Client: The target is an XRE family transcriptional regulator from Hymenobacter: MSDEIAEIFGQVLQQTRKQLSMSQEELAYASSLNRTYISHLENGKQAPSLVTLFNLAQALNEKPSTLLRRVELHLSQQSSKQKAV

The starting minibinder is: DDSSSGSVRLVGRIRFEWKGKVVQINGFYDKKKKELAVLISLREGDLYPKAYKFIYKESELEPYKGLSIEDIAKIFIKKALKEVLKAEAEEEQ

Where does it sit?

Consultant: Its strands and loops cover a mostly helical patch of the target, including L20, S21, M22, E25, E26, Y29, A30 and the stretch from Q58 to K63. The structures here are predictions, and every effect on binding is computed from them, not measured.

Client: What happens to the binder with Y to P at position 48, K to R at position 53 and A to E at position 89?

Consultant: Y48, in a loop, rests on target T16, Q19 and R70. K53, on strand 4, packs against target S21, hydrogen-bonds to its backbone and forms a salt bridge with E26. Helical A89 has no steady contact. Predicted binding is improved, and this design becomes the current lead. P48 only grazes the target, R53 keeps both polar links, and E89 stays clear. The contacts don't reveal which swap helps.

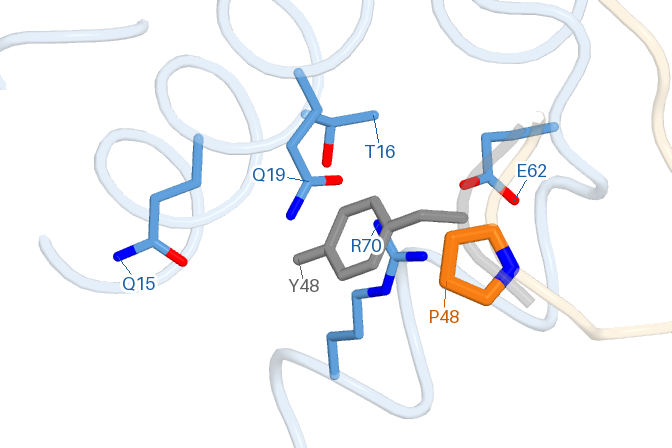
Y to P at position 48 near target T16, Q19 and R70, with old side chains gray, new ones orange and target residues blue. In every panel, a dashed line is a polar contact in that particular model; only those that persist from model to model count as bonds in the text.

Client: And G to R at position 6, V to S at position 22 and Q to Y at position 24?

Consultant: Loop residue G6 brushes target E25. On strand 2, V22 makes a backbone hydrogen bond to target N61, while Q24 leans on N61 and bonds to the backbone of Q58 and A59. Predicted binding is sharply reduced, with no reliable pose. Tyrosine may be unable to replace glutamine's bonds, but no swap is isolated.

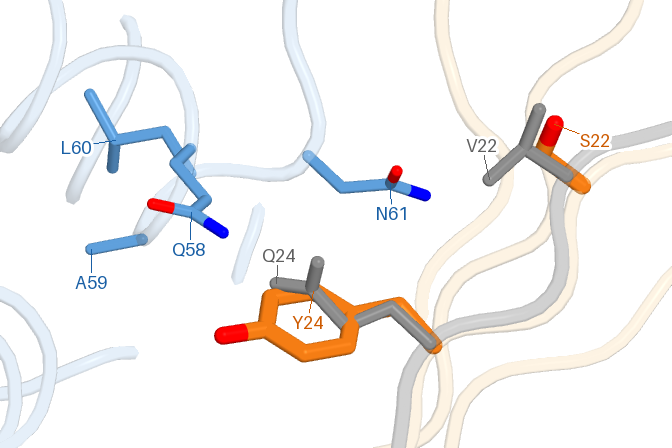
Q to Y at position 24 and V to S at position 22, near target Q58, A59 and N61.

Client: What about R to Q at position 53?

Consultant: R53 links to target E26 and the S21 backbone. The swap reduces predicted binding. Q53 merely rests against S21, having lost both links, which suggests that a long, positive side chain matters here.

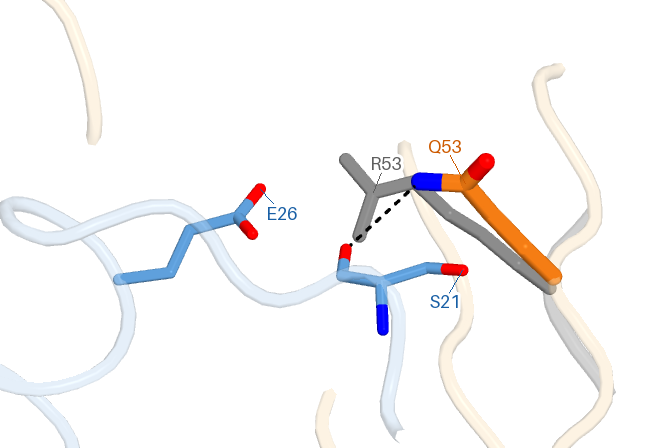
R to Q at position 53, beside target S21 and E26.

Client: Suppose we combine L to T at position 39, P to E at position 49 and R to L at position 53?

Consultant: L39, on strand 3, sits against target M22, loop residue P49 against N61 and E62, and R53 pairs with E26. Predicted binding is greatly reduced, and the placement becomes uncertain. Less hydrophobic cover, an acid near target E62 and a missing salt bridge could all contribute.

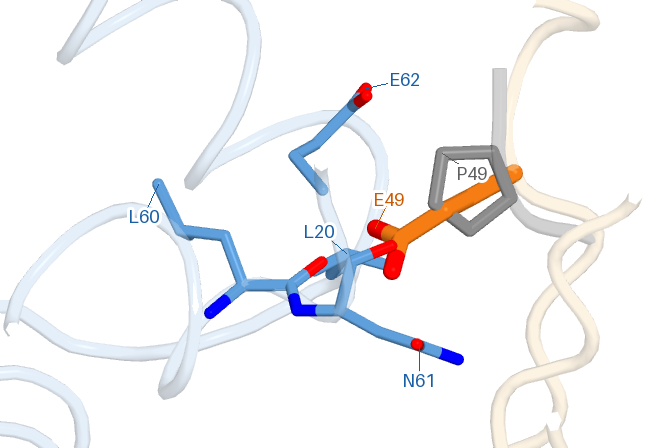
P to E at position 49, overlaid on the earlier pose near target N61 and E62.

Client: How about S to T at position 41, L to N at position 42 and R to D at position 43?

Consultant: All lie on strand 3. S41 and R43 hydrogen-bond to target N61, which L42 just skims. R43 also packs on N61 and E62, close to the similarly charged K63. Predicted binding is much reduced, without a dependable pose. Short, acidic aspartate may be a poor substitute for arginine beside E62, though the blame could be shared.

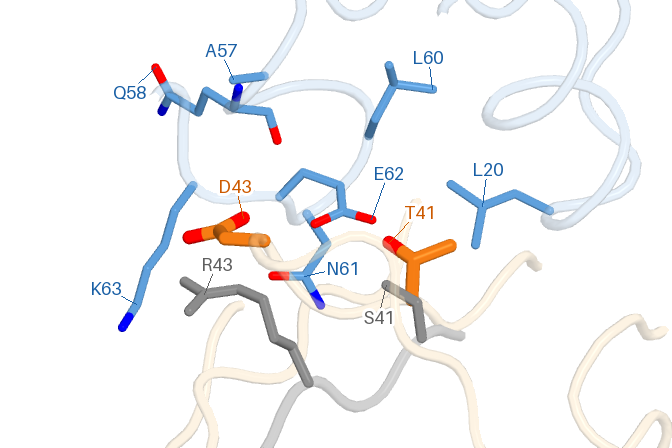
R to D at position 43 and S to T at position 41, overlaid on the earlier pose near target N61, E62 and K63.

Client: And R to I at position 15, V to I at position 22 and R to W at position 53?

Consultant: R15, on strand 1, lightly touches target Q58 and N61. V22 bonds to N61 through its backbone, and R53 holds S21 and E26. The result is heavily reduced predicted binding and no settled arrangement. Tryptophan cannot form the salt bridge, which may be part of the cause.

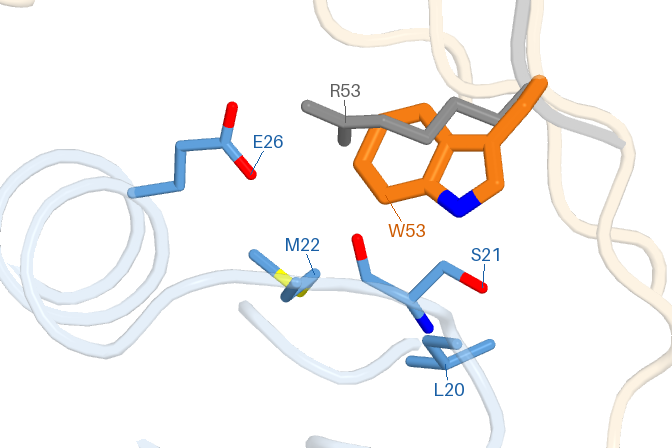
R to W at position 53, overlaid on the earlier pose near target S21 and E26.

Client: What of F to Y at position 28, P to V at position 49 and R to K at position 53?

Consultant: F28, on strand 2, lies against target M22, E26 and A30. P49 meets N61 and E62, and R53 bridges to E26. Predicted binding is sharply reduced, leaving the pose in doubt. Lysine makes that bridge in the starting design, so suspicion falls more on the other swaps.

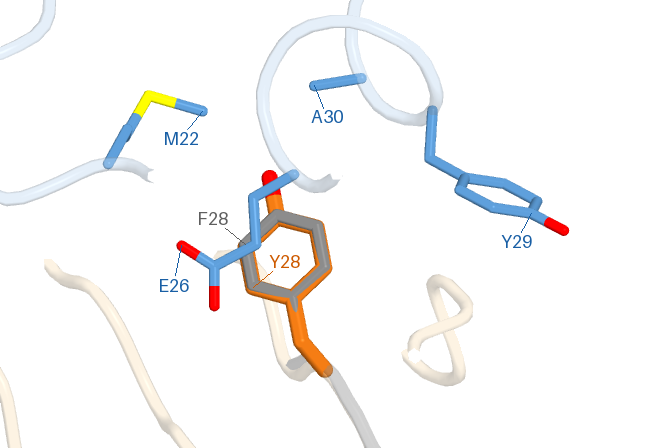
F to Y at position 28, overlaid on the earlier pose near target M22, E26 and A30.

Client: And F to L at position 28 by itself?

Consultant: That replaces the ring covering target M22, E26 and A30. Predicted binding is greatly reduced, and no trustworthy pose emerges. Leucine is hydrophobic too, so the ring's size and flat shape probably matter.

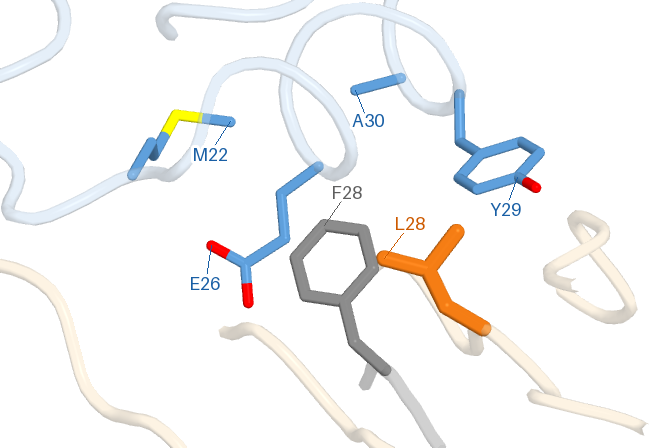
F to L at position 28, near target M22, E26 and A30.

Client: What does R to M at position 13 do?

Consultant: R13, on strand 1, touches target A30 and hydrogen-bonds to its backbone. Predicted binding is essentially unchanged, so the current lead stays. M13 only brushes target Q58, while binder G6 gains a backbone bond to E25 and L39 gains packing on L20. The arginine's bond seems dispensable, or is offset by those gains.

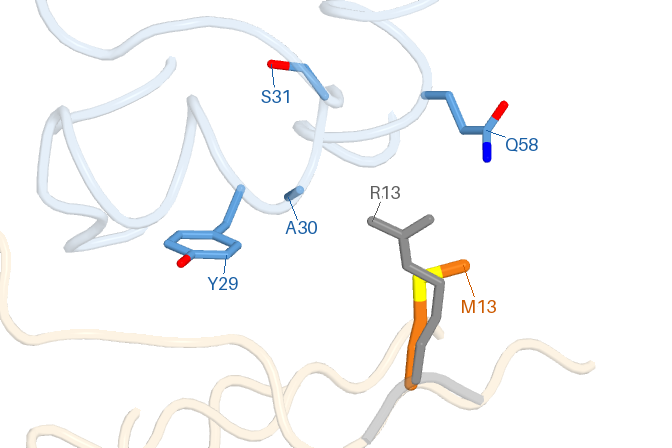
R to M at position 13, near target A30 and Q58.

Client: And N to F at position 26?

Consultant: The binder's N26, on strand 2, hardly reaches target A59. Here predicted binding is improved, making this the current lead. F26 packs against target M22, A30 and A59, so the ring probably fills a hydrophobic patch that the small, polar asparagine leaves open.

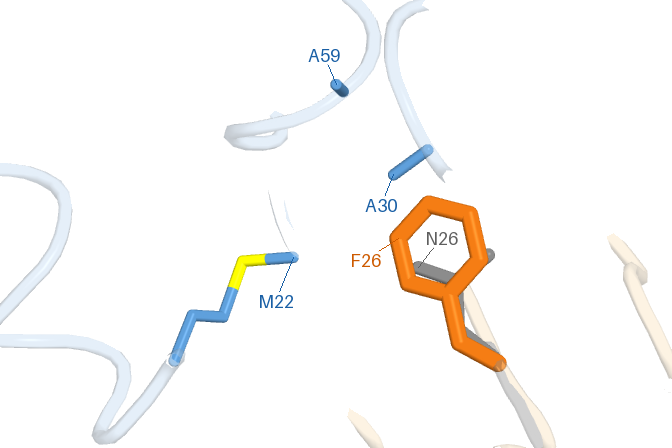
N to F at position 26, among target M22, A30 and A59.

Client: How does F to Q at position 28 fare?

Consultant: F28 now rests on target M22 and E26. The swap leaves predicted binding much reduced. Q28 keeps only the E26 contact, binder S7 and V8 lose their backbone bonds to target E25, and R9 leaves Y29. The ring appears to steady that whole edge of the interface.

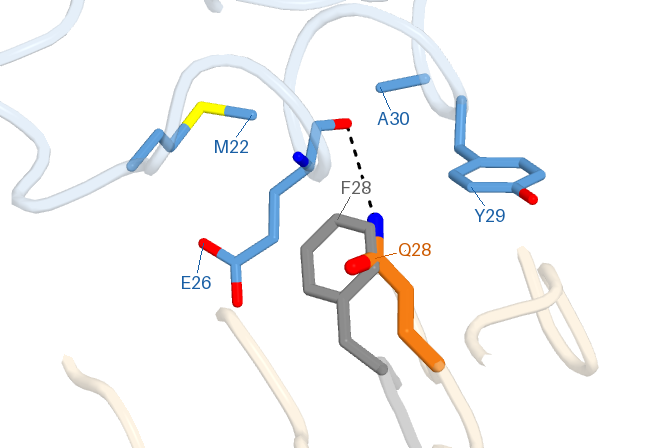
F to Q at position 28, near target M22 and E26.

Client: What about S to T at position 41 alone?

Consultant: S41 bonds to target N61 through both backbone and side chain. Predicted binding is about the same, and the swap isn't kept. T41 preserves those bonds and adds packing on target L20 and N61, while binder Q24 stops packing on N61. Either small hydroxyl side chain seems to serve.

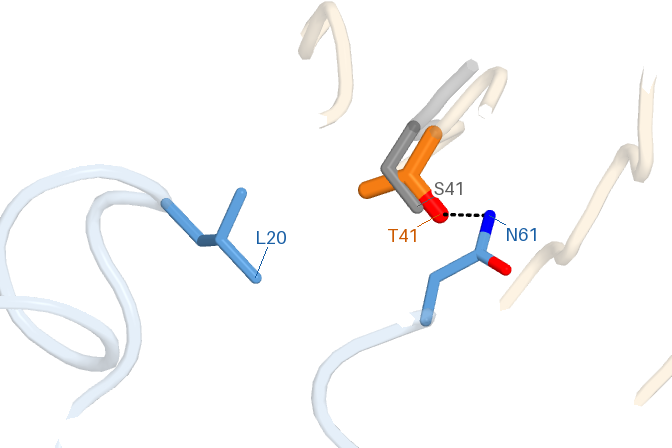
S to T at position 41, beside target L20 and N61.

Client: And P to W at position 49?

Consultant: In the current lead, P49 nestles against target L20, N61 and E62. Predicted binding is reduced. W49 additionally reaches target T16 and Q19 and bonds to the backbone of L60 and N61, but binder R9 loses Y29. Despite the extra contacts, giving up proline's rigidity may alter the loop and shift the binder.

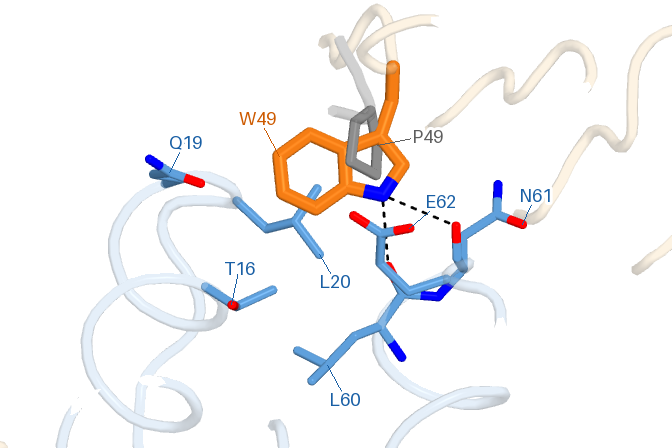
P to W at position 49, near target T16, Q19, L20, N61 and E62.

Client: What happens with R to Y at position 43?

Consultant: R43 hydrogen-bonds to target N61 and lies along E62, near K63. Predicted binding is severely reduced, with no convincing placement. Arginine's reach and hydrogen bonding apparently outweigh any repulsion from K63.

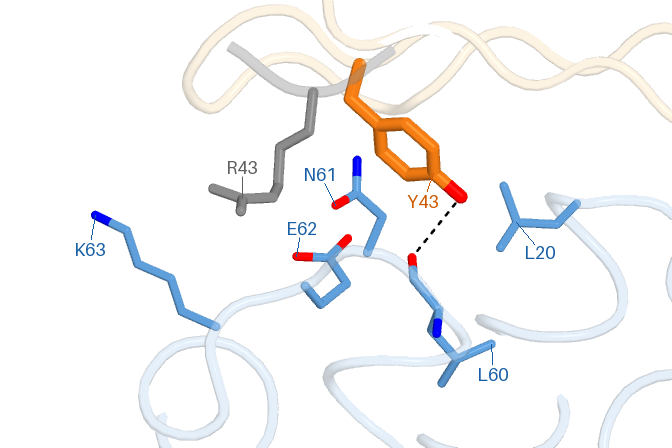
R to Y at position 43, overlaid on the earlier pose near target N61, E62 and K63.

Client: And R to Y at position 13?

Consultant: R13 bonds to the backbone of target A30. Predicted binding is effectively unchanged, and the current lead stands. Y13 just skims target Q58, and binder R9 comes off Y29. As with methionine, the A30 bond looks optional.

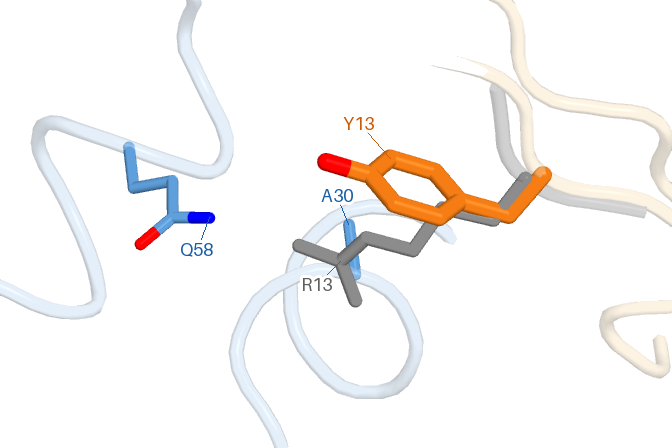
R to Y at position 13, near target A30 and Q58.

Client: Take R to H at position 9, S to N at position 41 and D to E at position 46. What follows?

Consultant: R9, on strand 1, lies on target Y29, S41 bonds to N61, and loop residue D46 pairs with K63. Together the swaps greatly reduce predicted binding. E46 keeps its salt bridge, but H9 scarcely meets Y29. N41 still bonds to N61, though no longer through the backbone, and binder R43 loses a bond there. Disruption around N61 is plausible, but no single swap can be blamed.

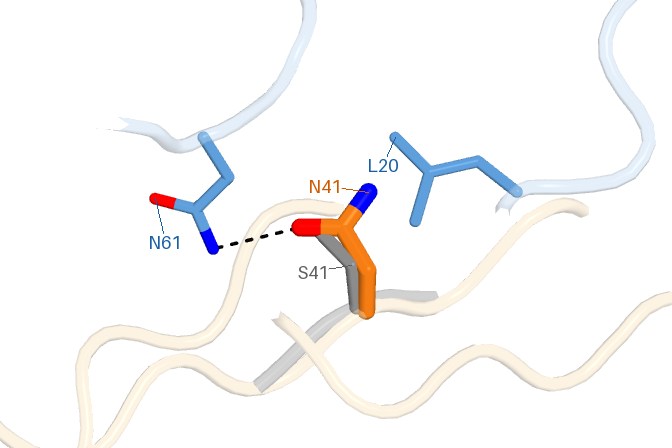
S to N at position 41, beside target L20 and N61.

Client: How about L to H at position 42?

Consultant: L42 has only glancing contact with target N61. Predicted binding is little changed, so the swap is dropped. H42 is equally peripheral, probably explaining the tolerance. Binder R43 loses a bond to N61, so that loss alone need not be costly.

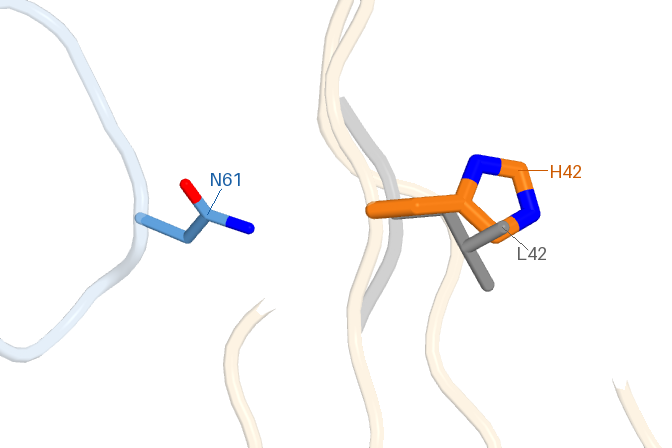
L to H at position 42, near target N61.

Client: And P to Y at position 49?

Consultant: This replaces the proline against target L20, N61 and E62. Predicted binding is sharply reduced. Y49 adds packing on target L60 and bonds to the backbone from L60 to E62, yet binder R9 loses Y29 and R43 loses a bond to N61. As with tryptophan, the new contacts may come at the expense of overall fit.

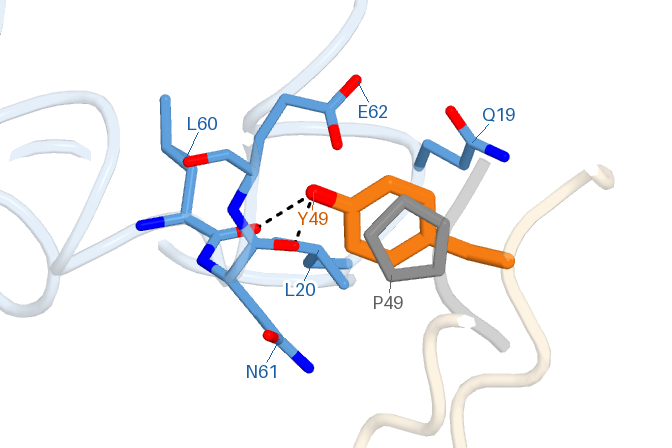
P to Y at position 49, near target L20, L60, N61 and E62.

Client: What about G to N at position 6, R to T at position 15 and P to A at position 49?

Consultant: G6 grazes target E25, R15 brushes Q58 and N61, and P49 packs on L20, N61 and E62. The combination reduces predicted binding. N6 gains a backbone bond to E25 and T15 loses contact. A49 trades the packing for a backbone bond to E62, and binder R9 again leaves Y29. This fits a preference for proline, without isolating it.

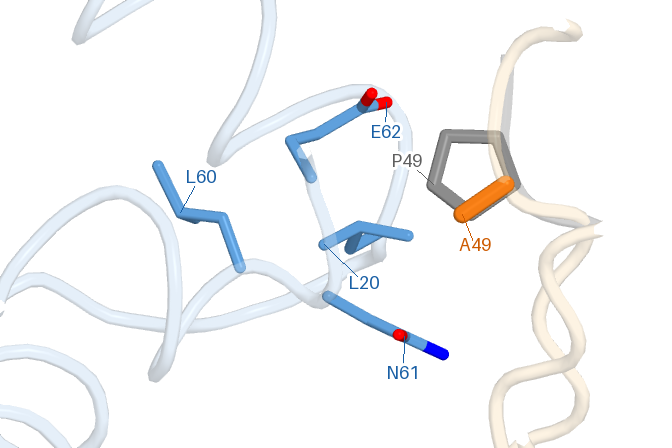
P to A at position 49, near target L20, N61 and E62.

Client: Which design comes out best?

Consultant: The one carrying F26, P48, R53 and E89. Its predicted binding is greatly improved over the start, and its interface is modelled with confidence. Its sequence is: DDSSSGSVRLVGRIRFEWKGKVVQIFGFYDKKKKELAVLISLREGDLPPKAYRFIYKESELEPYKGLSIEDIAKIFIKKALKEVLKAEEEEEQ

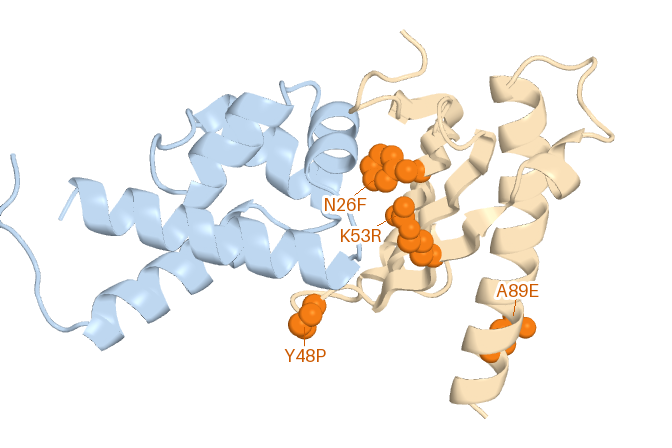
The final complex, with the target pale blue, the binder pale orange and side chains that differ from the start as orange spheres.

Client: So what does this target want from a binder?

Consultant: The predictions favor hydrophobic cover around target M22, with phenylalanine at binder positions 26 and 28, alongside L39. Around target N61, they favor arginine at 43, serine or threonine at 41, and compact proline at 49, which also meets L20. Position 53 suits a long, positive side chain that reaches target E26 and the S21 backbone.

The best model also keeps Q24's bonds to the backbone of target Q58 and A59, D46's bridge to K63, and contacts from binder residues 7 to 10 with E25 and Y29, though no single swap tests these. Positions 13 and 42 appear tolerant. The predictions argue against leucine or glutamine at 28, tyrosine at 43, large aromatics at 49 and losing the charge at 53, and they warn against assuming that more contacts make a better design.